Q: The target is replication factor A protein 3 from Mucoromycotina: MEKPTPRINSGLRQKYIDKTVRLTGKVVSFTGESALVESSDGGQIIIKTNRDTTWGTSYVELIGRVEKDFTFTEFSSINLGENIDLKLVDKVVEYGQKYPDLFE

The starting nanobody, numbered sequentially like the target, is: QVQLQESGGGSVQAGGSLRLSCVASGSTSGIIVTDWYRQAPGKQRELVAGIQSNGTIKYGDFVKGRFTISRDNAKNTVYLQMDSLKPEDTAVYYCAALVRTSSGFYYQYWGHGTQVTVSS

The two are predicted to dock like this:
């Protein structure tokens, strides 16, 4: 059976440990090996980038795995530009939890 | 669409070995990550090992060098070699694949699982 990857925020990490998910956020800092991203709920998440990841915009969508230490291993990323409303994104995350048949 | 079929499970005494196979078919060119998970009765599903398309490998902490994940791209097959098996390894083992479609959506596909039973 196939499902779109679930969209999460920083507070949902415990529920999704070891699972592949989507995370939208604002890049706070980037050192090439790791990054700090502000999630849609305002929580900051350490992202482990381990390839030639290049983020060309302030907002990114990440697809990856939540690790047991609550870091996030990035498998793929999408540049979202400069004009993302993280409060709206967080509503989408909230609706995905309340109505999983519509978003998963 | 991607279909995954696990095989190679069975019963073995503690200390024994098994090799699991996950054969992918369908639109396999979009596979980004292939993972093995396991689930024992009454426990949550946990990651055993994963291999990314770029070759990056991750193992669950409990593996402690006993299992090896590998991939044969010509056969669209990911393997899990399981050595030094313990009764605690008894579980259904599932293959899962993360796929990026041509339209840019990400889906995770799952096999039906293969039972591994390790007796003391």
């Amino acid at each position: 059976m196939e499902k779109p990857t679930p969209r999460i925020n920083s507070g949902l990490r415990q529920k999704y440990i070891d699972k592949t998910v989507r995370l939208t956020g604002k890049v706070v800092s980037f050192t090439g090996e790791s990054a700090l991203v502000e999630s849609s709920d305002g929580g900051q998440i350490i992202i482990k980038t381990n390839r030639d990841t290049t983020w060309g915009t302030s907002y990114v969508e990440l697809i990856g795995r939540v690790e047991k230490d609550f870091t996030f291993t990035e498998f793929s990323s999408i540049n979202l530009g400069e004009n993302i409303d993280l409060k709206l994104v967080d509503k989408v995350v909230e609706y995905g939890q309340k109505y999983p048949d519509l978003f998963e | 669409q991607v279909q995954l079929q696990e095989s190679g499970g069975g019963s073995v005494q503690a200390g024994g070995s098994l090799r699991l196979s996950c054969v992918a078919s369908g639109s396999t060119s979009g596979i980004i990550v292939t993972d093995w998970y396991r689930q024992a009765p009454g426990k949550q599903r946990e990651l055993v090992a994963g291999i990314q398309s770029n070759g990056t490998i991750k193992y669950g902490d409990f593996v402690k060098g006993r299992f090896t994940i590998s991939r044969d791209n010509a056969k669209n097959t990911v393997y899990l070699q399981m050595d030094s098996l313990k009764p605690e390894d008894t579980a259904v083992y599932y293959c899962a694949a993360l796929v990026r479609t041509s339209s840019g959506f990400y889906y995770q596909y799952w096999g039906h699982g293969t039972q591994v039973t390790v007796s003391s």

A: All structures and effects here come from computed models, not from measurement.

Q: What does Tyr106→Arg/Tyr109→Asp, in the binder's CDR3, do to affinity?

A: Predicted affinity falls sharply. In the starting design, our reference, Tyr106 lies against target Ile63 and Ser76, hydrogen-bonds to Ser76 and pairs its backbone with target Thr5. Tyr109 touches and hydrogen-bonds to target Glu2. The mutant cannot be placed reliably. Losing a ring beside Ile63 or bringing an acid near Glu2 could each be responsible.

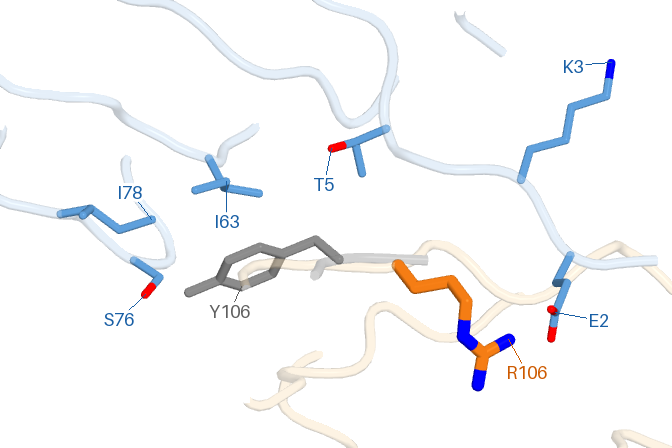
Tyr106→Arg overlaid on the reference pose near target Thr5, Ile63 and Ser76, with the old side chain gray, the new one orange and target residues blue. The close-ups each come from a single predicted structure, whose polar contacts are dashed; the description keeps to bonds found in a majority of the models.

Q: How does Asp35→Leu, in CDR1, affect binding strength?

A: Predicted binding strength drops steeply, and no dependable pose emerges. Asp35 only grazes target Thr20 and Arg65, so its contacts hardly explain this. Its negative charge may complement Arg65 as leucine cannot.

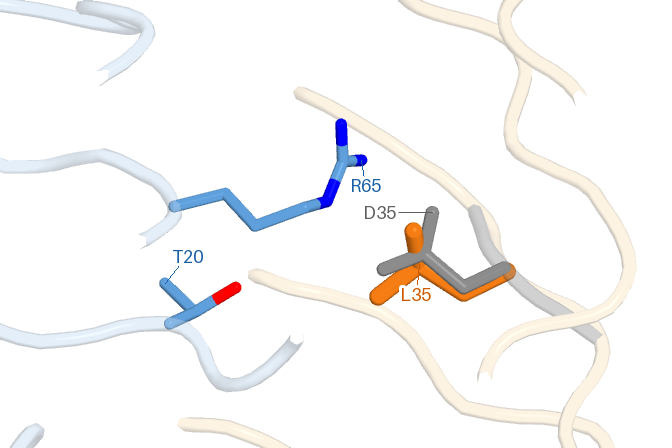
Asp35→Leu overlaid on the reference pose near target Thr20 and Arg65.

Q: Can you help me understand how Lys58→Leu/Phe105→Arg affects recognition?

A: Predicted recognition improves, and this mutant becomes the reference. In CDR2, Leu58 gives up lysine's salt bridge to target Glu67 and just brushes it and Arg65. In CDR3, Phe105 had no consistent partner, and Arg105 skims target Pro4. Elsewhere, framework Tyr37 and Leu47 gain contacts with target Asp18, and binder Asn54 hydrogen-bonds to target Asp52. Removing a positive charge beside Arg65 may help, but neither mutation can be credited alone.

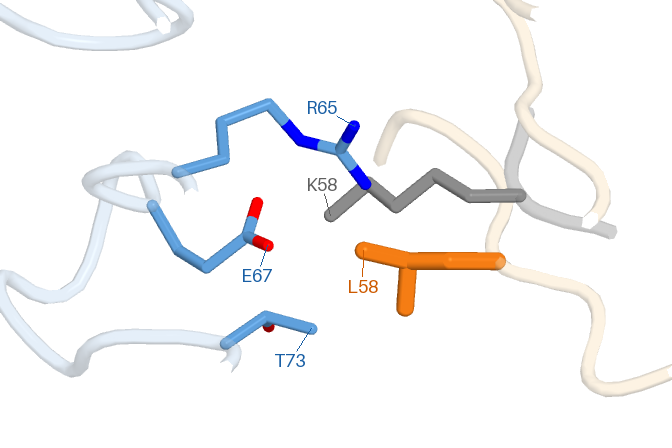
Lys58→Leu beside target Arg65, Glu67 and Thr73.

Q: What is the effect of Arg105→Lys/Tyr106→Val on affinity?

A: Predicted affinity decreases greatly, with no trustworthy pose. Lysine keeps the charge of a residue that scarcely meets target Pro4. Valine seems the likelier cause, being too short to replace tyrosine's packing on target Ile63 and unable to supply its hydroxyl to Ser76.

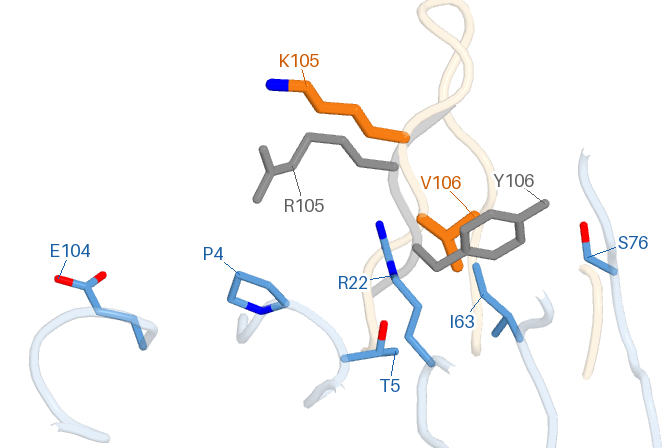
Arg105→Lys/Tyr106→Val near target Pro4, Ile63 and Ser76.

Q: What impact does Gln52→Phe/Gln108→Glu have on binding strength?

A: Predicted binding strength decreases, and the binder docks differently. Gln52, in CDR2, rested on target Phe75, while Gln108, in CDR3, lightly touched target Glu2, Lys3 and Thr20. Now Phe52 meets target Tyr95, Tyr99 and Leu102, and Glu108 lies against target Leu88 and salt-bridges to Lys91. These pairings belong to another surface and say little about the original site.

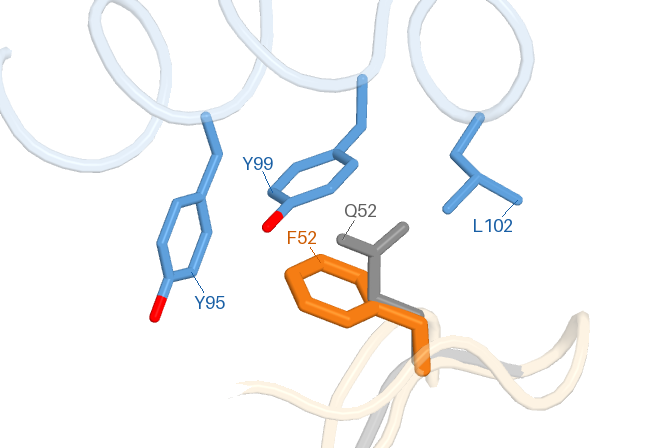
Gln52→Phe near target Tyr95, Tyr99 and Leu102, with the old binder overlaid on the new pose.

Q: How well is the target recognised with Leu58→Tyr/Leu98→Arg?

A: Far less well in the prediction, which finds no convincing pose. Leu98, in CDR3, sat against target Thr20 and Phe75, where a long, charged arginine may not fit. Tyr58 also adds bulk near target Arg65 and Glu67, which leucine hardly reached, so either could be at fault.

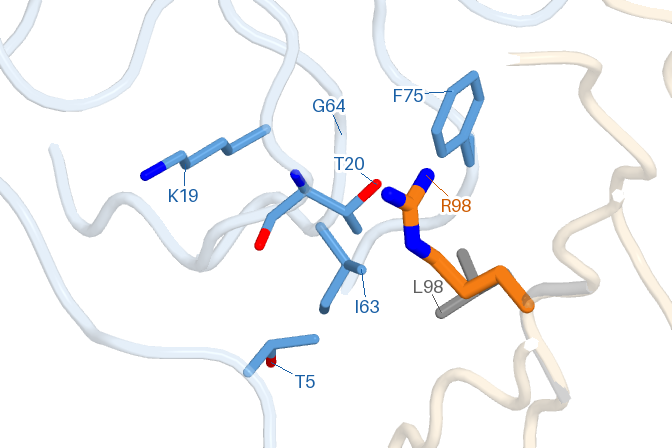
Leu98→Arg overlaid on the reference pose near target Thr20, Ile63 and Phe75.

Q: How does Tyr106→Arg alone change affinity?

A: Predicted affinity falls sharply, and the pose is again unresolved. This mutation is therefore enough to disrupt the modelled complex. A flexible, charged chain presumably cannot replace the flat ring lying on target Ile63 and Ser76.

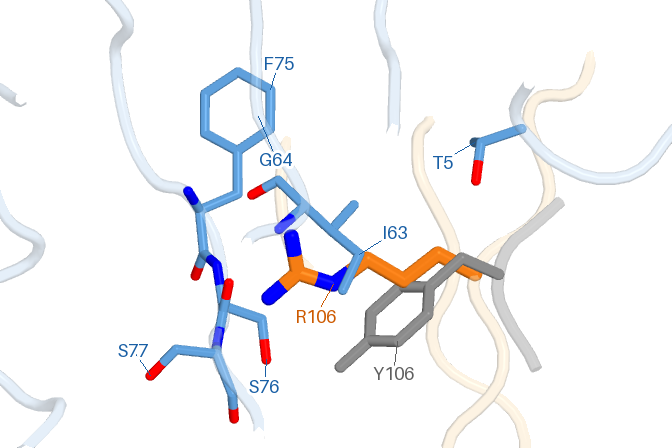
Tyr106→Arg overlaid on the reference pose near target Ile63, Phe75 and Ser76.

Q: And binding strength with Asn54→Ser/Tyr106→Lys?

A: Predicted binding strength is much lower, with no reliable placement. Asn54, in CDR2, hydrogen-bonded to target Asn50 and Asp52, which the shorter serine may not reach. Lys106 removes the ring from target Ile63, and the arginine result suggests that could suffice.

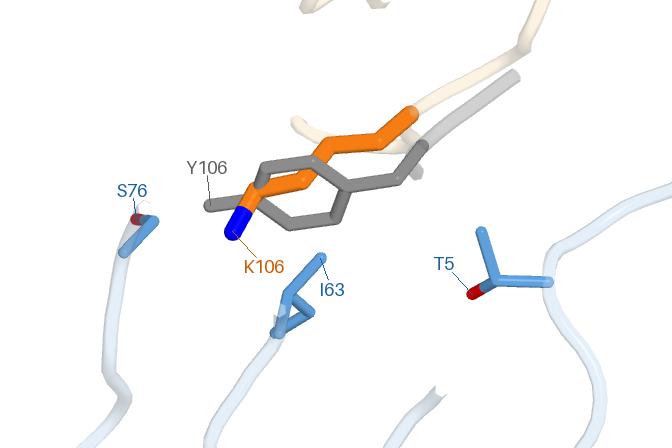
Tyr106→Lys overlaid on the reference pose near target Thr5, Ile63 and Ser76.

Q: What does Leu58→Gln mean for recognition?

A: Predicted recognition improves greatly, making this the new reference. Where leucine merely brushed target Arg65 and Glu67, glutamine hydrogen-bonds to them. Its neutral amide can accept from arginine and donate to glutamate, which probably suits these opposite charges because it repels neither.

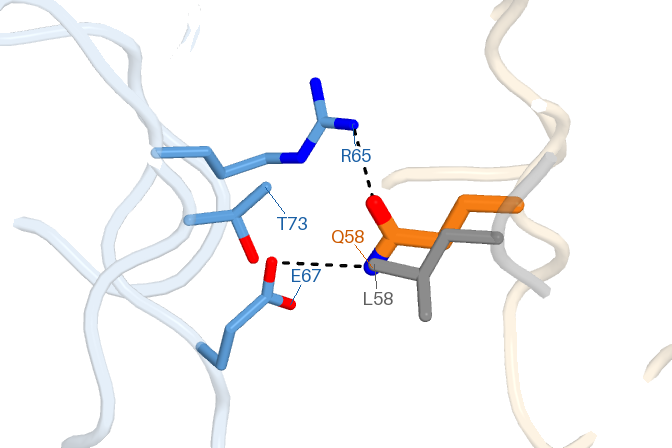
Leu58→Gln beside target Arg65, Glu67 and Thr73.

Q: How does affinity respond to Gln58→Glu/Tyr109→Phe?

A: There is no discernible effect on predicted affinity, so the reference stays. Glu58 salt-bridges to target Arg65 but sits near the like-charged Glu67, and these may cancel. Phe109 still rests on target Glu2 without tyrosine's hydrogen bond, hinting that the hydroxyl is dispensable.

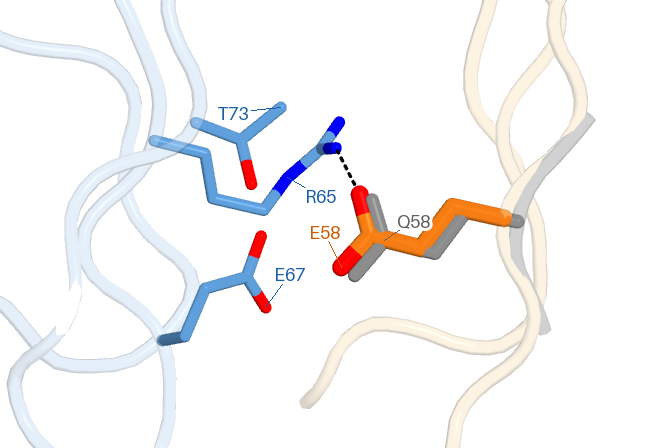
Gln58→Glu beside target Arg65, Glu67 and Thr73.

Q: What happens to binding strength with Val33→Leu/Gln52→Thr?

A: Predicted binding strength decreases greatly. Leu33, in CDR1, and Thr52 touch target Phe75 just as their predecessors did. However, binder Tyr37 and Leu47 lose contacts with target Asp18, and binder Asn54 stops packing on target Asp52. Reshaping the side chains around Phe75 may shift how the whole binder sits.

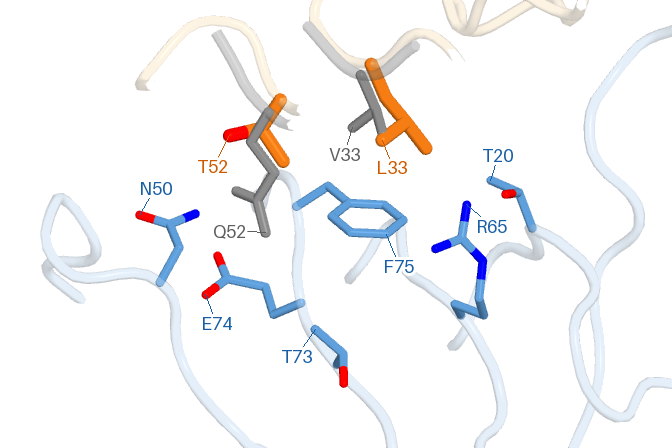
Val33→Leu/Gln52→Thr near target Asn50, Arg65 and Phe75.

Q: How does Leu98→Asn/Gln108→Glu affect recognition?

A: Predicted recognition improves, and the reference takes both mutations. Asn98 gives up leucine's packing on target Ile63 and Phe75, stays against Thr20 and hydrogen-bonds to Thr5. Glu108 loses glutamine's hydrogen bond to target Thr20, but keeps the backbone pairing with Lys3 and now packs against it, a plausible neighbour for an acid.

Binder Ile32 also reaches target Phe75, and Arg105 salt-bridges to target Glu104, while some contacts with target Asp18 and Asp52 lapse. The gain belongs to the pair.

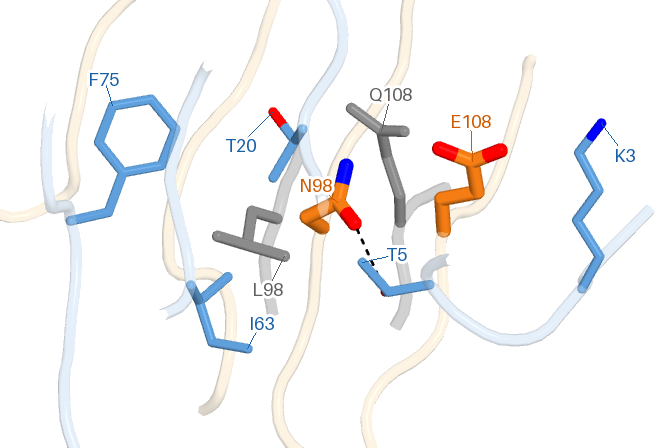
Leu98→Asn/Gln108→Glu near target Lys3, Thr5 and Thr20.

Q: What does Tyr107→Lys/Tyr109→Asn, in CDR3, do to affinity?

A: Predicted affinity is about the same, and the reference stands. Lys107 trades tyrosine's packing on target Lys3 and Pro4 for contact with Glu2, turns a hydrogen bond to Glu104 into a salt bridge, and keeps its backbone bond to Thr5. Asn109 stays against target Glu2 and adds a hydrogen bond. Polar contacts with these acids apparently offset the lost rings.

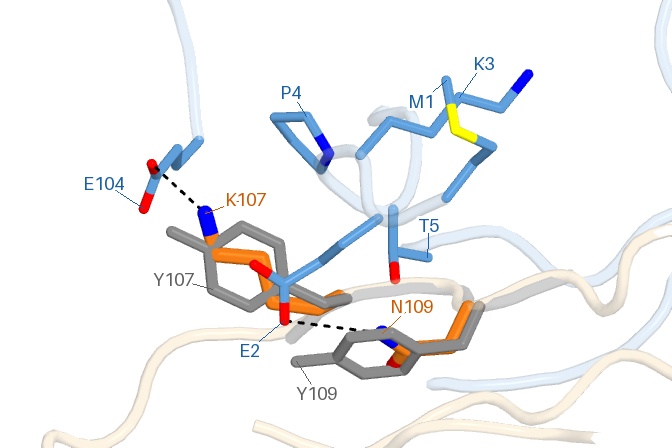
Tyr107→Lys/Tyr109→Asn near target Glu2, Pro4, Thr5 and Glu104.

Q: What is the impact of Val33→Pro/Tyr109→Trp on binding strength?

A: Predicted binding strength drops steeply, leaving no credible pose. Val33 packed on target Phe75, and Tyr109 on target Glu2. Proline may distort the backbone beside Phe75. Position 109 has accepted other residues, though none as large as tryptophan, so the cause remains uncertain.

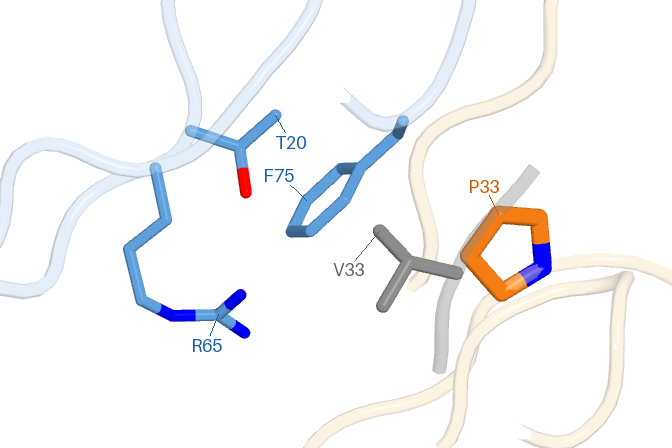
Val33→Pro overlaid on the reference pose near target Thr20, Arg65 and Phe75.

Q: How does recognition fare with Asn98→Ile/Tyr107→Asp?

A: Predicted recognition suffers badly. Ile98 still touches target Thr20 but loses the hydrogen bond to Thr5. Asp107 drops tyrosine's contacts with target Lys3, Pro4, Thr5 and Glu104, and sits against the like-charged Glu2. Binder Ile32 leaves target Phe75 and Arg105 leaves target Glu104, although contacts with target Asp18 and Asp52 return. Since lysine was tolerated at 107, charge repulsion is a plausible contributor.

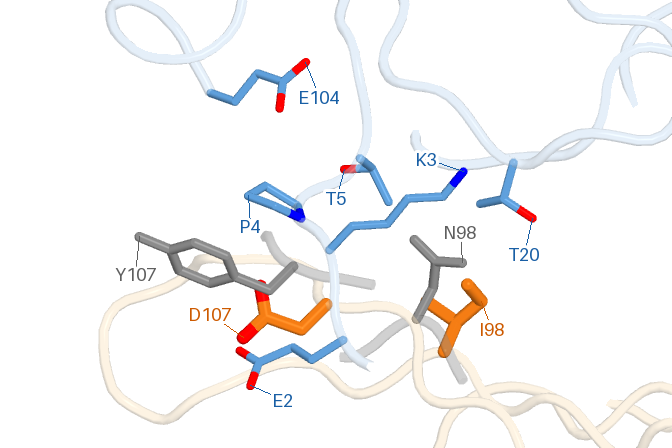
Asn98→Ile/Tyr107→Asp near target Glu2, Thr5, Thr20 and Glu104.

Q: What is the effect of Asn54→Trp/Arg105→Tyr on affinity?

A: Predicted affinity decreases. Asn54 only skims target Asn50 and Asp52 in this reference, and tryptophan just grazes Asn50. Neutral Tyr105 cannot keep arginine's salt bridge to target Glu104 and hardly touches it, which seems the likelier cost.

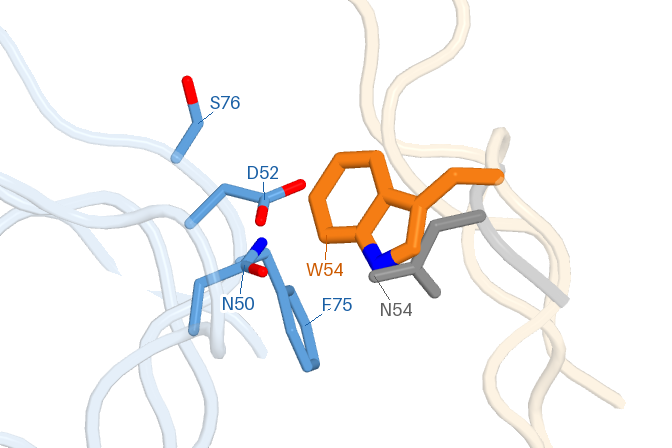
Asn54→Trp near target Asn50, Asp52 and Phe75.

Q: How does Asn98→Asp alter binding strength?

A: Predicted binding strength decreases. Aspartate still packs on target Thr20, but its hydrogen bond goes there instead of to Thr5. With size nearly unchanged, the penalty probably comes from placing a charge in this spot or losing the amide's link to Thr5.

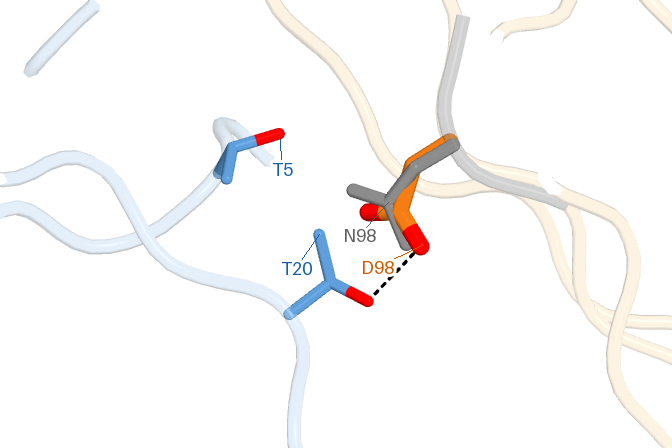
Asn98→Asp beside target Thr5 and Thr20.

Q: What does Gly50→Tyr, in CDR2, do for recognition?

A: Predicted recognition suffers. Glycine had no stable contact, whereas tyrosine packs on target Arg65 and Phe75. Binder Asn98 and Tyr106 also gain contact with target Thr5. But binder Leu47 comes off Arg65, and Gln58 loses its hydrogen bond to target Glu67, so the ring seems to crowd out useful neighbours.

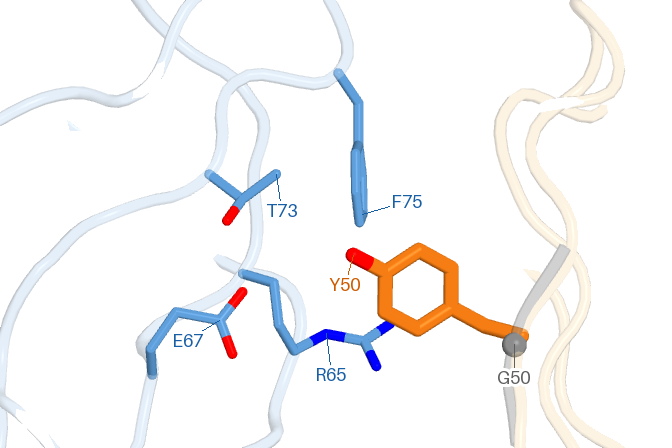
Gly50→Tyr near target Arg65, Glu67 and Phe75.

Q: How does Gln52→Phe/Tyr106→Phe affect affinity?

A: Predicted affinity decreases. Phe52 stays on target Phe75 but loses glutamine's hydrogen bond to target Asn50. Phe106 keeps the backbone pairing with target Thr5 and the packing that tyrosine now makes on Arg22, Ile63 and Ile78. That points tentatively to position 52, though neither mutation is isolated.

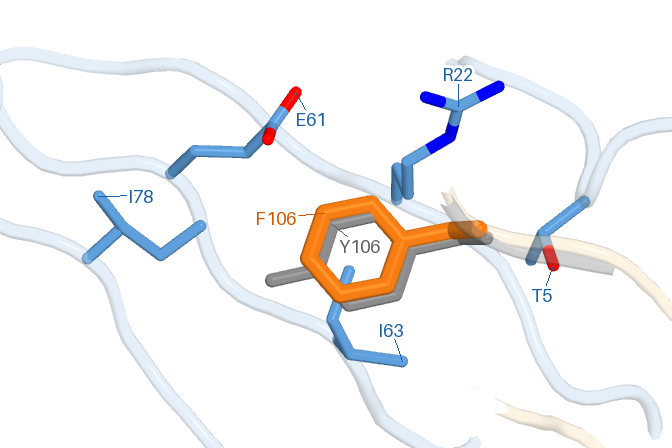
Tyr106→Phe near target Thr5, Arg22, Ile63 and Ile78.

Q: Which design comes out best overall?

A: The one carrying Lys58→Gln/Leu98→Asn/Phe105→Arg/Gln108→Glu, which has a confidently modelled interface and is predicted to bind far better than the start: QVQLQESGGGSVQAGGSLRLSCVASGSTSGIIVTDWYRQAPGKQRELVAGIQSNGTIQYGDFVKGRFTISRDNAKNTVYLQMDSLKPEDTAVYYCAANVRTSSGRYYEYWGHGTQVTVSS

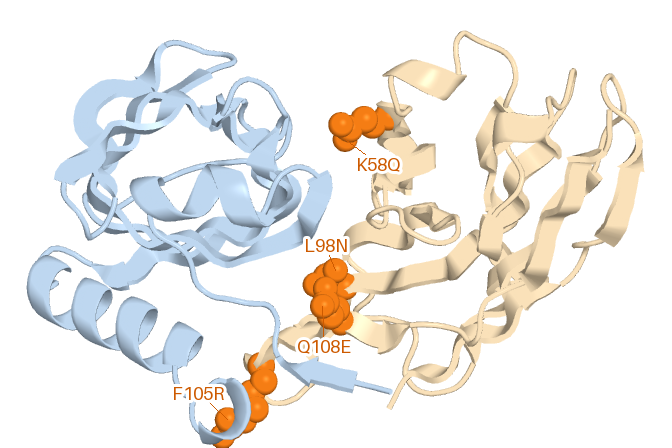
The final complex, with the target pale blue, the binder pale orange and side chains that differ from the start as orange spheres.

Q: What does this target want from a binder?

A: The predictions favor a CDR3 running along the target's N-terminus, with binder residues 106, 108 and 110 pairing backbones with target Thr5, Lys3 and Met1. They favor an aromatic ring at 106 against target Arg22, Ile63 and Ile78; every mutant without one lost its pose.

Around target Phe75, they favor keeping binder Ile32, Val33 and Gln52, with room left by Gly50. Neutral amides suit position 58, beside target Arg65 and Glu67, and position 98, beside target Thr5 and Thr20. Binder Asp35 complements target Arg65, Arg105 complements target Glu104, and framework Tyr37 and Leu47 meet target Asp18. Positions 107 and 109 allow some variety.

The predictions argue against a charge at 98, a bulky ring at 50, leucine in place of Asp35 and, less certainly, acids at 107 or 109 beside target Glu2.